# A minibinder against a bacterial P-II nitrogen regulator

The starting design was an 88-residue minibinder that lay with its strands and loops against a bacterial P-II family nitrogen regulator.

Target sequence: MKQVIAYIKTHKLDDVSLALHQVPGFPGMSVLKIQGVGSSRGEPGAGEDYSYRFRERLKLEISCPDALVDPIVSAIAASAHTGLPGDGKIYVLPVEDALRIRTGERGPGVDGG

Starting binder: MEIPFVQHDIELVDPERVRIRDRLSGDSLVMPRAEFEALLRRALEAFLALPPGEPGAREESPEIALDVSRNARGRVYVEIWYPGESEF

Backbone model:
């Protein structure tokens, strides 16, 4: 079991959502509004003011079986892509354990909703 | 056609100048209206000239860059970037 975490441009949510719903067994996702900023660059005269420029982005969290990681990552990458700065990035994290609050069910079955 | 700016508001200061205000931080930049409009026109023309399926276009000035892209439903969006700004 893995969690796919994606950071995308706010105006690409519909594109990503449509692509993910084409993935057989897609378990659903959480969408969070976040603010992000890159590392500062040593630009002359840029100073501290430019190092604080936050961008509104969306964070997607998708917990899924290992077999769905590649299809999900590929769907997000293709649908979120503009080729311009700020397209975002995708992380894949292991999930050590999971529990469905309603039923008390533990382990990989909690993703199936 | 209405073209949303993703994180900024554009307003006139006077007939010759525009203010570009970041909705998130409240910070603003004032620049000549003619320069902003010329840059926006160039960015939109470059975007519309892209082959089908090409994702987006960027045009730059000394003050700002404009990134133009569209979503799957065909709606066009413009992002404004500042010189020296890094992506996360």

Binder strands 5 and 6 gathered S69, Y77 and E79 around the target's helical H11, while the loop between them met target D14 and D15. Binder P55, R58, D67 and W81 followed the target loop from H81 to G86. Binder Q7, L24 and I80 engaged the stretch around target R55, and the binder's tail reached target G36 through S39. Every structure and binding outcome here is a computational prediction, and none comes from an assay.

## Strand contacts and the tip of the tail

The first variant, D67→E, was predicted to bind far worse than the starting design. On strand 5, the aspartate had rested against target L84. Glutamate, one methylene longer, also reached target P85, while binder R58 lost its own contact with that proline. The longer acid may have displaced R58, and new polar links from binder D22 and S25 to target R53 evidently did not compensate.

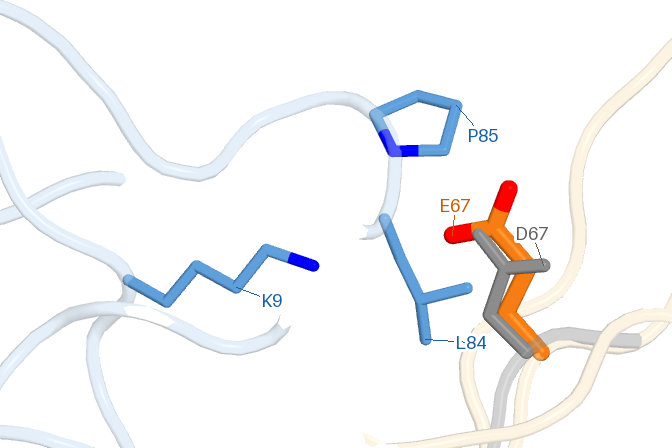
D67→E near target K9, L84 and P85, with the old side chain in gray, the new one in orange and target residues in blue. Throughout, dashed lines are the polar contacts of just the one model drawn; the discussion ignores those that don't recur across predictions.

D27→L left predicted binding about the same. The aspartate on strand 3 had no lasting partner on the target, whereas leucine lay against target R53. Elsewhere, binder E87 lost its hydrogen bond to the backbone of target G86. The exchange brought no net benefit, so the starting design remained the parent sequence.

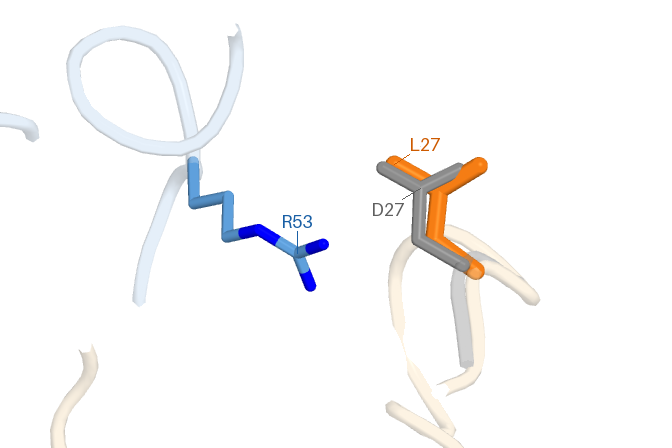
D27→L beside target R53.

With F88→Y, the design was again predicted to bind about as well as before. The terminal phenylalanine had touched target Y7, G36 and V37, and the more polar tyrosine kept only V37. Since shedding the others cost so little, the ring's exact placement probably contributed little.

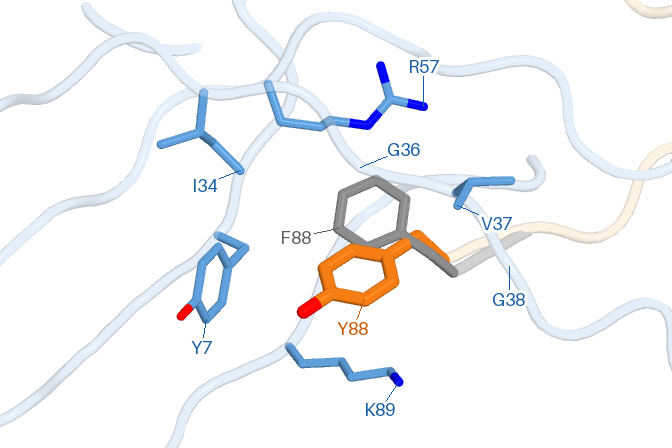
F88→Y among target Y7, G36, V37 and their neighbors.

The combination D27→L + R70→K + A72→V + F88→P was predicted to bind better and became the parent sequence. Leucine now met target S51, and lysine preserved the hydrogen bond from the backbone of binder position 70 to target K12. In the adjoining loop, valine kept alanine's contacts with target D15, including a backbone hydrogen bond, and extended the packing to target D14 and L18. The terminal proline held on to target G36 and V37, trading Y7 for R55 and R57, while binder E79 lost its salt bridge to R57.

Fuller coverage of the helix by valine and a stiffer tail tip were both plausible advantages. Because the mutations arrived together, none could be given the credit, and the leucine alone had made no difference.

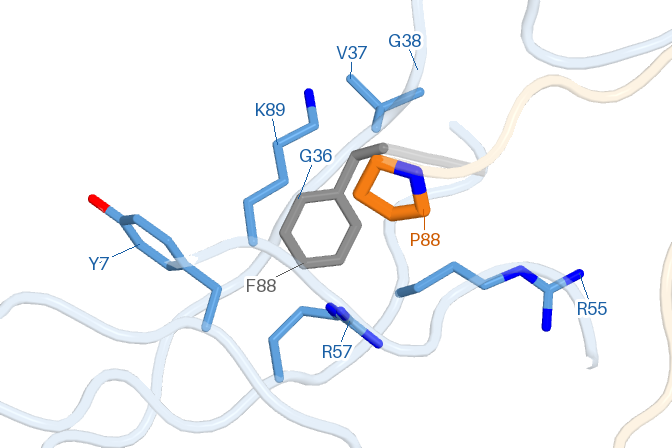
F88→P, one of the combined mutations, with target residues including G36, V37, R55 and R57.

## Strand 5 at the target helix

S69→P was predicted to bind worse than the new parent sequence. Serine had hydrogen-bonded to target H11 and touched target T82. Proline packed against target H11, T82 and L84 but had no hydroxyl for the bond, and binder E79 also slipped off H11. Broader packing seemed a poor replacement for that polar contact, although proline may also have strained the strand.

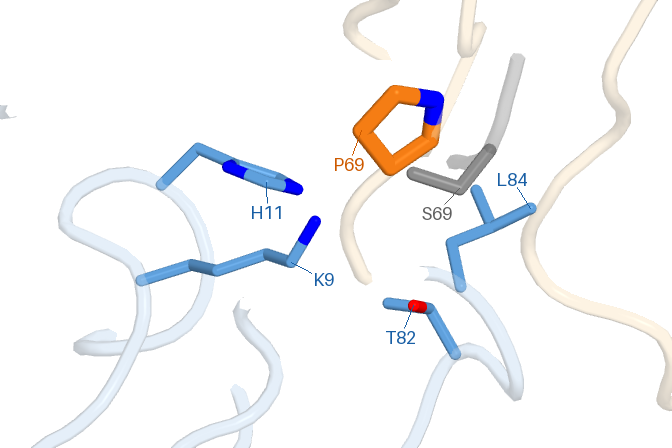
S69→P with target K9, H11, T82 and L84.

Two residues along, N71→Y gave a variant predicted to bind far worse. Asparagine had only brushed target H11, K12 and D15. Tyrosine pressed against target H11 and D14 and hydrogen-bonded to D14, but its neighbors paid for it: binder S69 lost its bond to target H11, K70 its backbone bond to target K12, and V72 its packing against target D14. The ring was probably too large for this space and pushed the strand out of position.

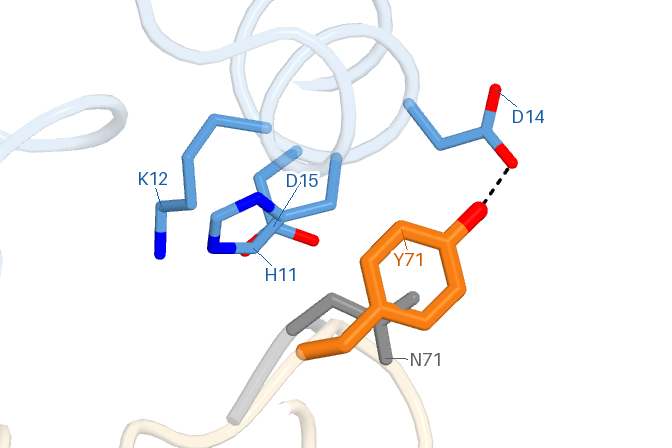
N71→Y against target H11, K12, D14 and D15.

## The loop facing target H81, and the binder's N-terminus

Predicted binding was better with P55→K, which was carried forward. Proline in this binder loop had leaned on target H81 and T82. Lysine retained both contacts and added a hydrogen bond to the backbone of target A78, a helical residue just ahead of that target loop. A long side chain ending in an amine is well suited to reaching a carbonyl oxygen, and this likely helped, as may the freedom the loop gained on losing proline.

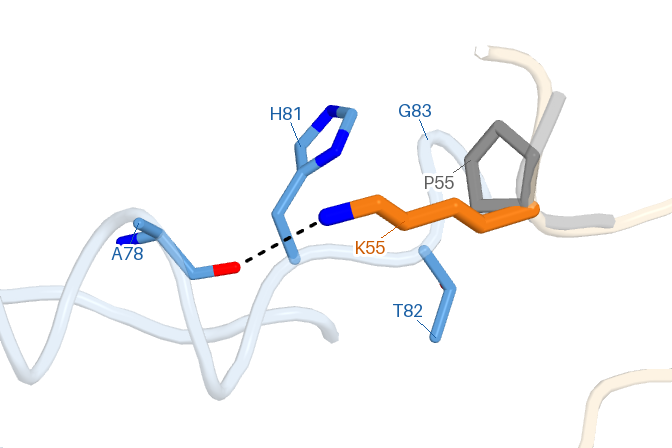
P55→K alongside target A78, H81, T82 and G83.

P4→H was also predicted to bind better and joined the parent sequence. Neither proline nor histidine made persistent contact with the target from this N-terminal loop, so the contacts did not explain the gain. An indirect effect on nearby binder V6 and Q7, which did touch the target, was only a possibility.

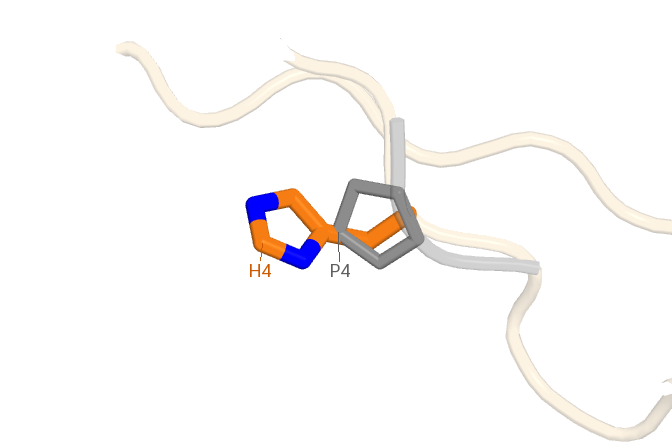
P4→H, with no target residue close enough to be drawn.

The H8→E variant was predicted to bind neither better nor worse. On strand 1, histidine had grazed target R55, while glutamate formed a salt bridge with target R53. Binder D22, I80 and E85 also gained contacts with R53. In return, binder K55 left target H81, P83 lost its backbone pairing with target E43, and E85 left target R41. An acid suited this arginine-rich surface, but the gains and losses apparently canceled.

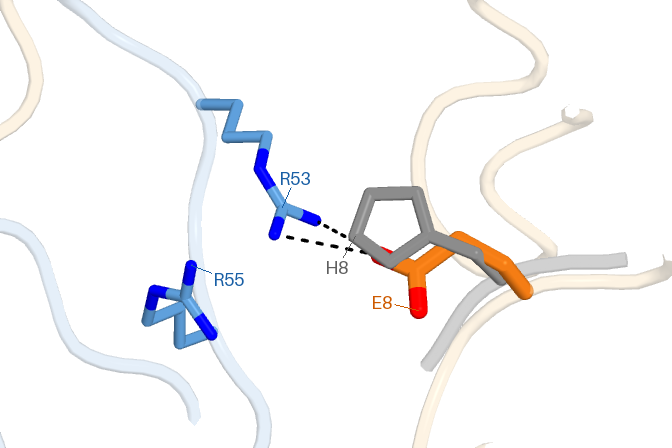
H8→E near target R53 and R55.

## Strand 3 and the loop between strands 5 and 6

L27→I made no appreciable difference to predicted binding. Leucine had touched target S51, and its beta-branched isomer settled against target D49 and Y52 instead. This part of the target seemed to accept either shape, and leucine stayed.

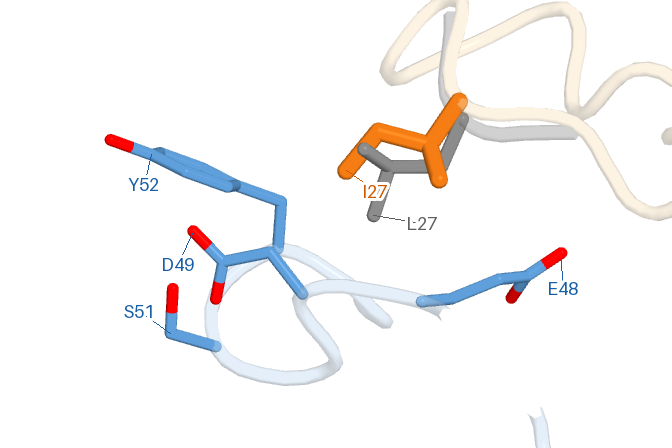
L27→I with target E48, D49, S51 and Y52.

For V72→E, the prediction was worse binding. Valine had covered target D14, D15 and L18. Glutamate kept the backbone hydrogen bond and packing at D15, but gave up the other two residues and brought its negative charge close to that aspartate. The bond from binder S69 to target H11 disappeared as well. Repulsion and lost packing were the likely causes, consistent with this acidic helix face favoring a compact, uncharged side chain here.

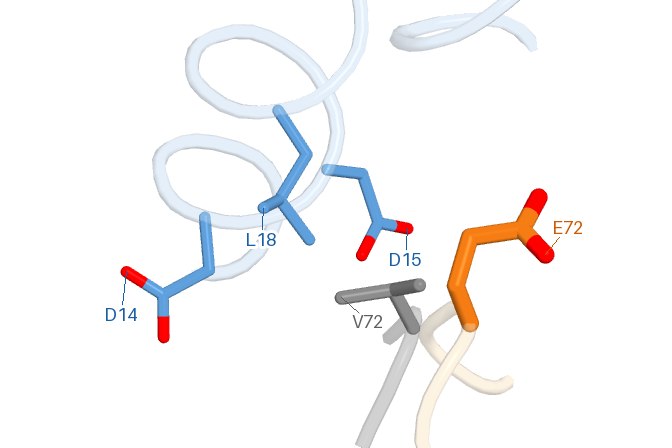
V72→E facing target D14, D15 and L18.

A variant carrying L27→W was predicted to bind much like the parent sequence. The indole lay against target Y52, replacing leucine's contact with S51. Even a large aromatic surface bought nothing, which suggested that this position lay at the rim of the interface, with no pocket to fill.

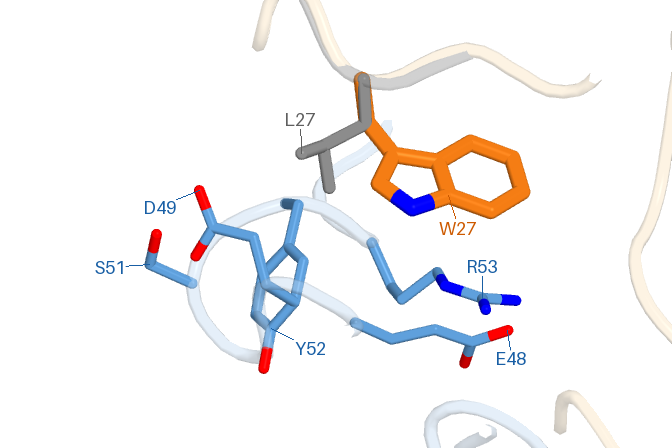
L27→W beside target S51, Y52 and nearby residues.

L27→H likewise left predicted binding essentially unchanged. The more polar histidine gave up target S51 and found no stable replacement. Together with the earlier substitutions, this argued that contacts from binder position 27 were dispensable, whichever target residue they happened to involve.

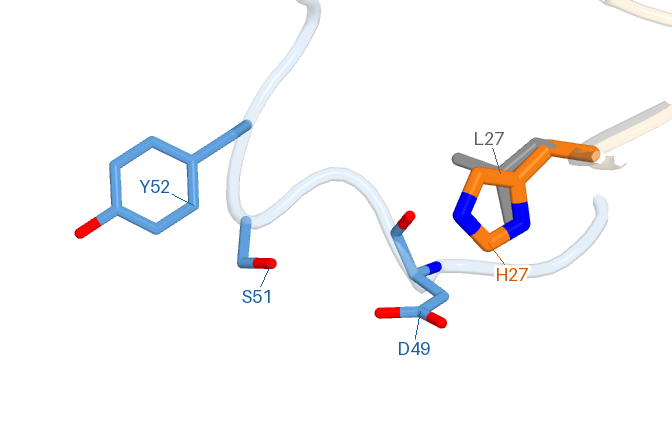
L27→H near target D49, S51 and Y52.

After R73→Y, predicted binding stayed level with that of the parent sequence. The loop arginine had formed a salt bridge with target D14, whereas tyrosine lay across target D14 and L18. Ring packing may have repaid the lost charge pair, or neither interaction mattered much. Arginine was retained.

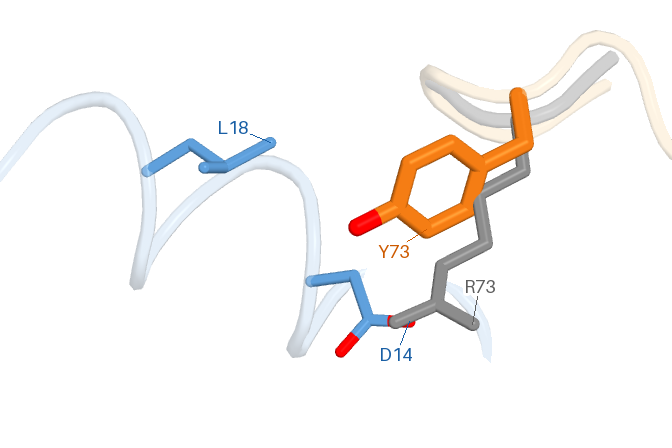
R73→Y with target D14 and L18.

## Strand 5 and the tail along the target's S40 loop

V68→S was predicted to bind far worse. Valine had scarcely reached target L84, yet the serine variant could not be placed reliably on the target, so its contacts could not be interpreted. Valine favors strands and packs well into protein interiors, while serine is small and polar. The mutation may therefore have undermined the binder's own structure beneath strand 5.

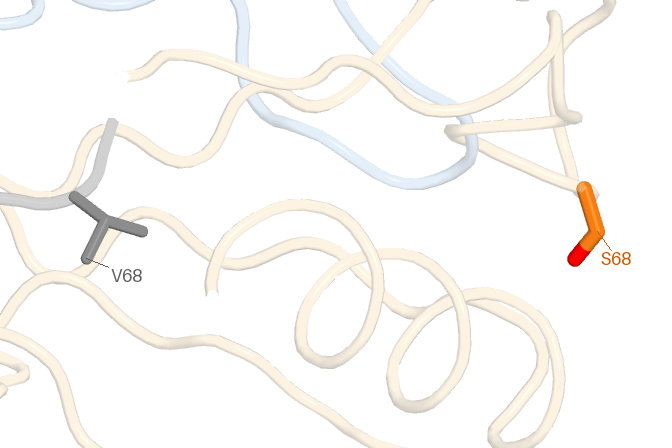
V68→S laid onto the parent sequence's pose, with no target residue close enough to be drawn.

S86→P was predicted to bind about equally well and was not kept. In the parent sequence, this tail serine hydrogen-bonded to the backbone of target S39 and S40, and also paired with S40 through its own main chain. Proline, lacking both hydroxyl and amide hydrogen, simply packed along target G38, S39 and S40. Binder P83 and G84 lost their backbone bonds to target E43 and S40, respectively, and E85 came away from target R41. Either the new packing compensated or these polar tail contacts were worth little.

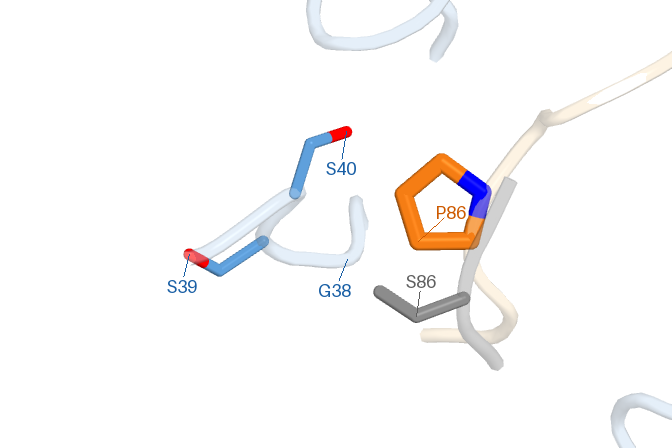
S86→P along target G38, S39 and S40.

## The whole interface

The best design carried P4→H + D27→L + P55→K + R70→K + A72→V + F88→P. It was predicted to bind far better than the starting design, and its interface was modelled with confidence.

Final binder: MEIHFVQHDIELVDPERVRIRDRLSGLSLVMPRAEFEALLRRALEAFLALPPGEKGAREESPEIALDVSKNVRGRVYVEIWYPGESEP

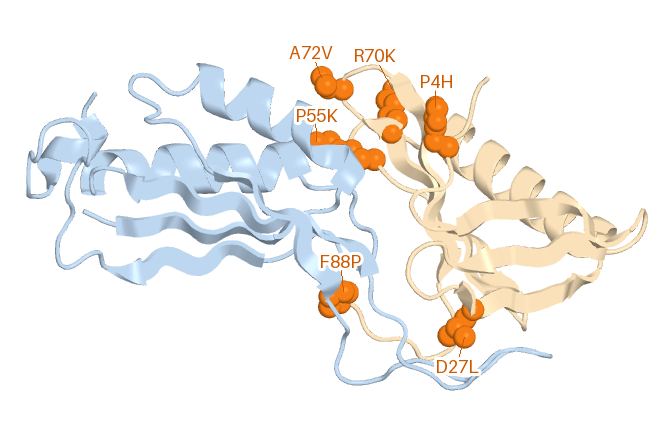
The final complex, with the target in pale blue, the binder in pale orange and side chains that differ from the start as orange spheres.

The predictions favored a binder that fitted closely against the target helix from H11 to L18. That meant a small hydrogen-bonding serine at binder position 69, a modest asparagine at 71 and a compact nonpolar valine at 72, with the backbone at 70 bonded to target K12. Binder Y77 and E79 flanked target H11, with E79 also pairing with target K9, though neither was varied. Along the target's A78 to P85 stretch, the preferences were a long hydrogen-bond donor at binder 55 and the shorter acid at 67, next to a strand-forming valine at 68. Histidine was favored over proline at binder 4 for no evident reason.

Binder positions 8, 27, 73, 86 and 88 tolerated the substitutions tried. The predictions argued against lengthening the acid at 67, putting serine at 68 or proline at 69, crowding 71 with a ring, or placing negative charge at 72 beside target D15. Above all, they favored leaving strand 5 seated, with the bond from binder S69 to target H11 intact, over adding contacts that disturbed it.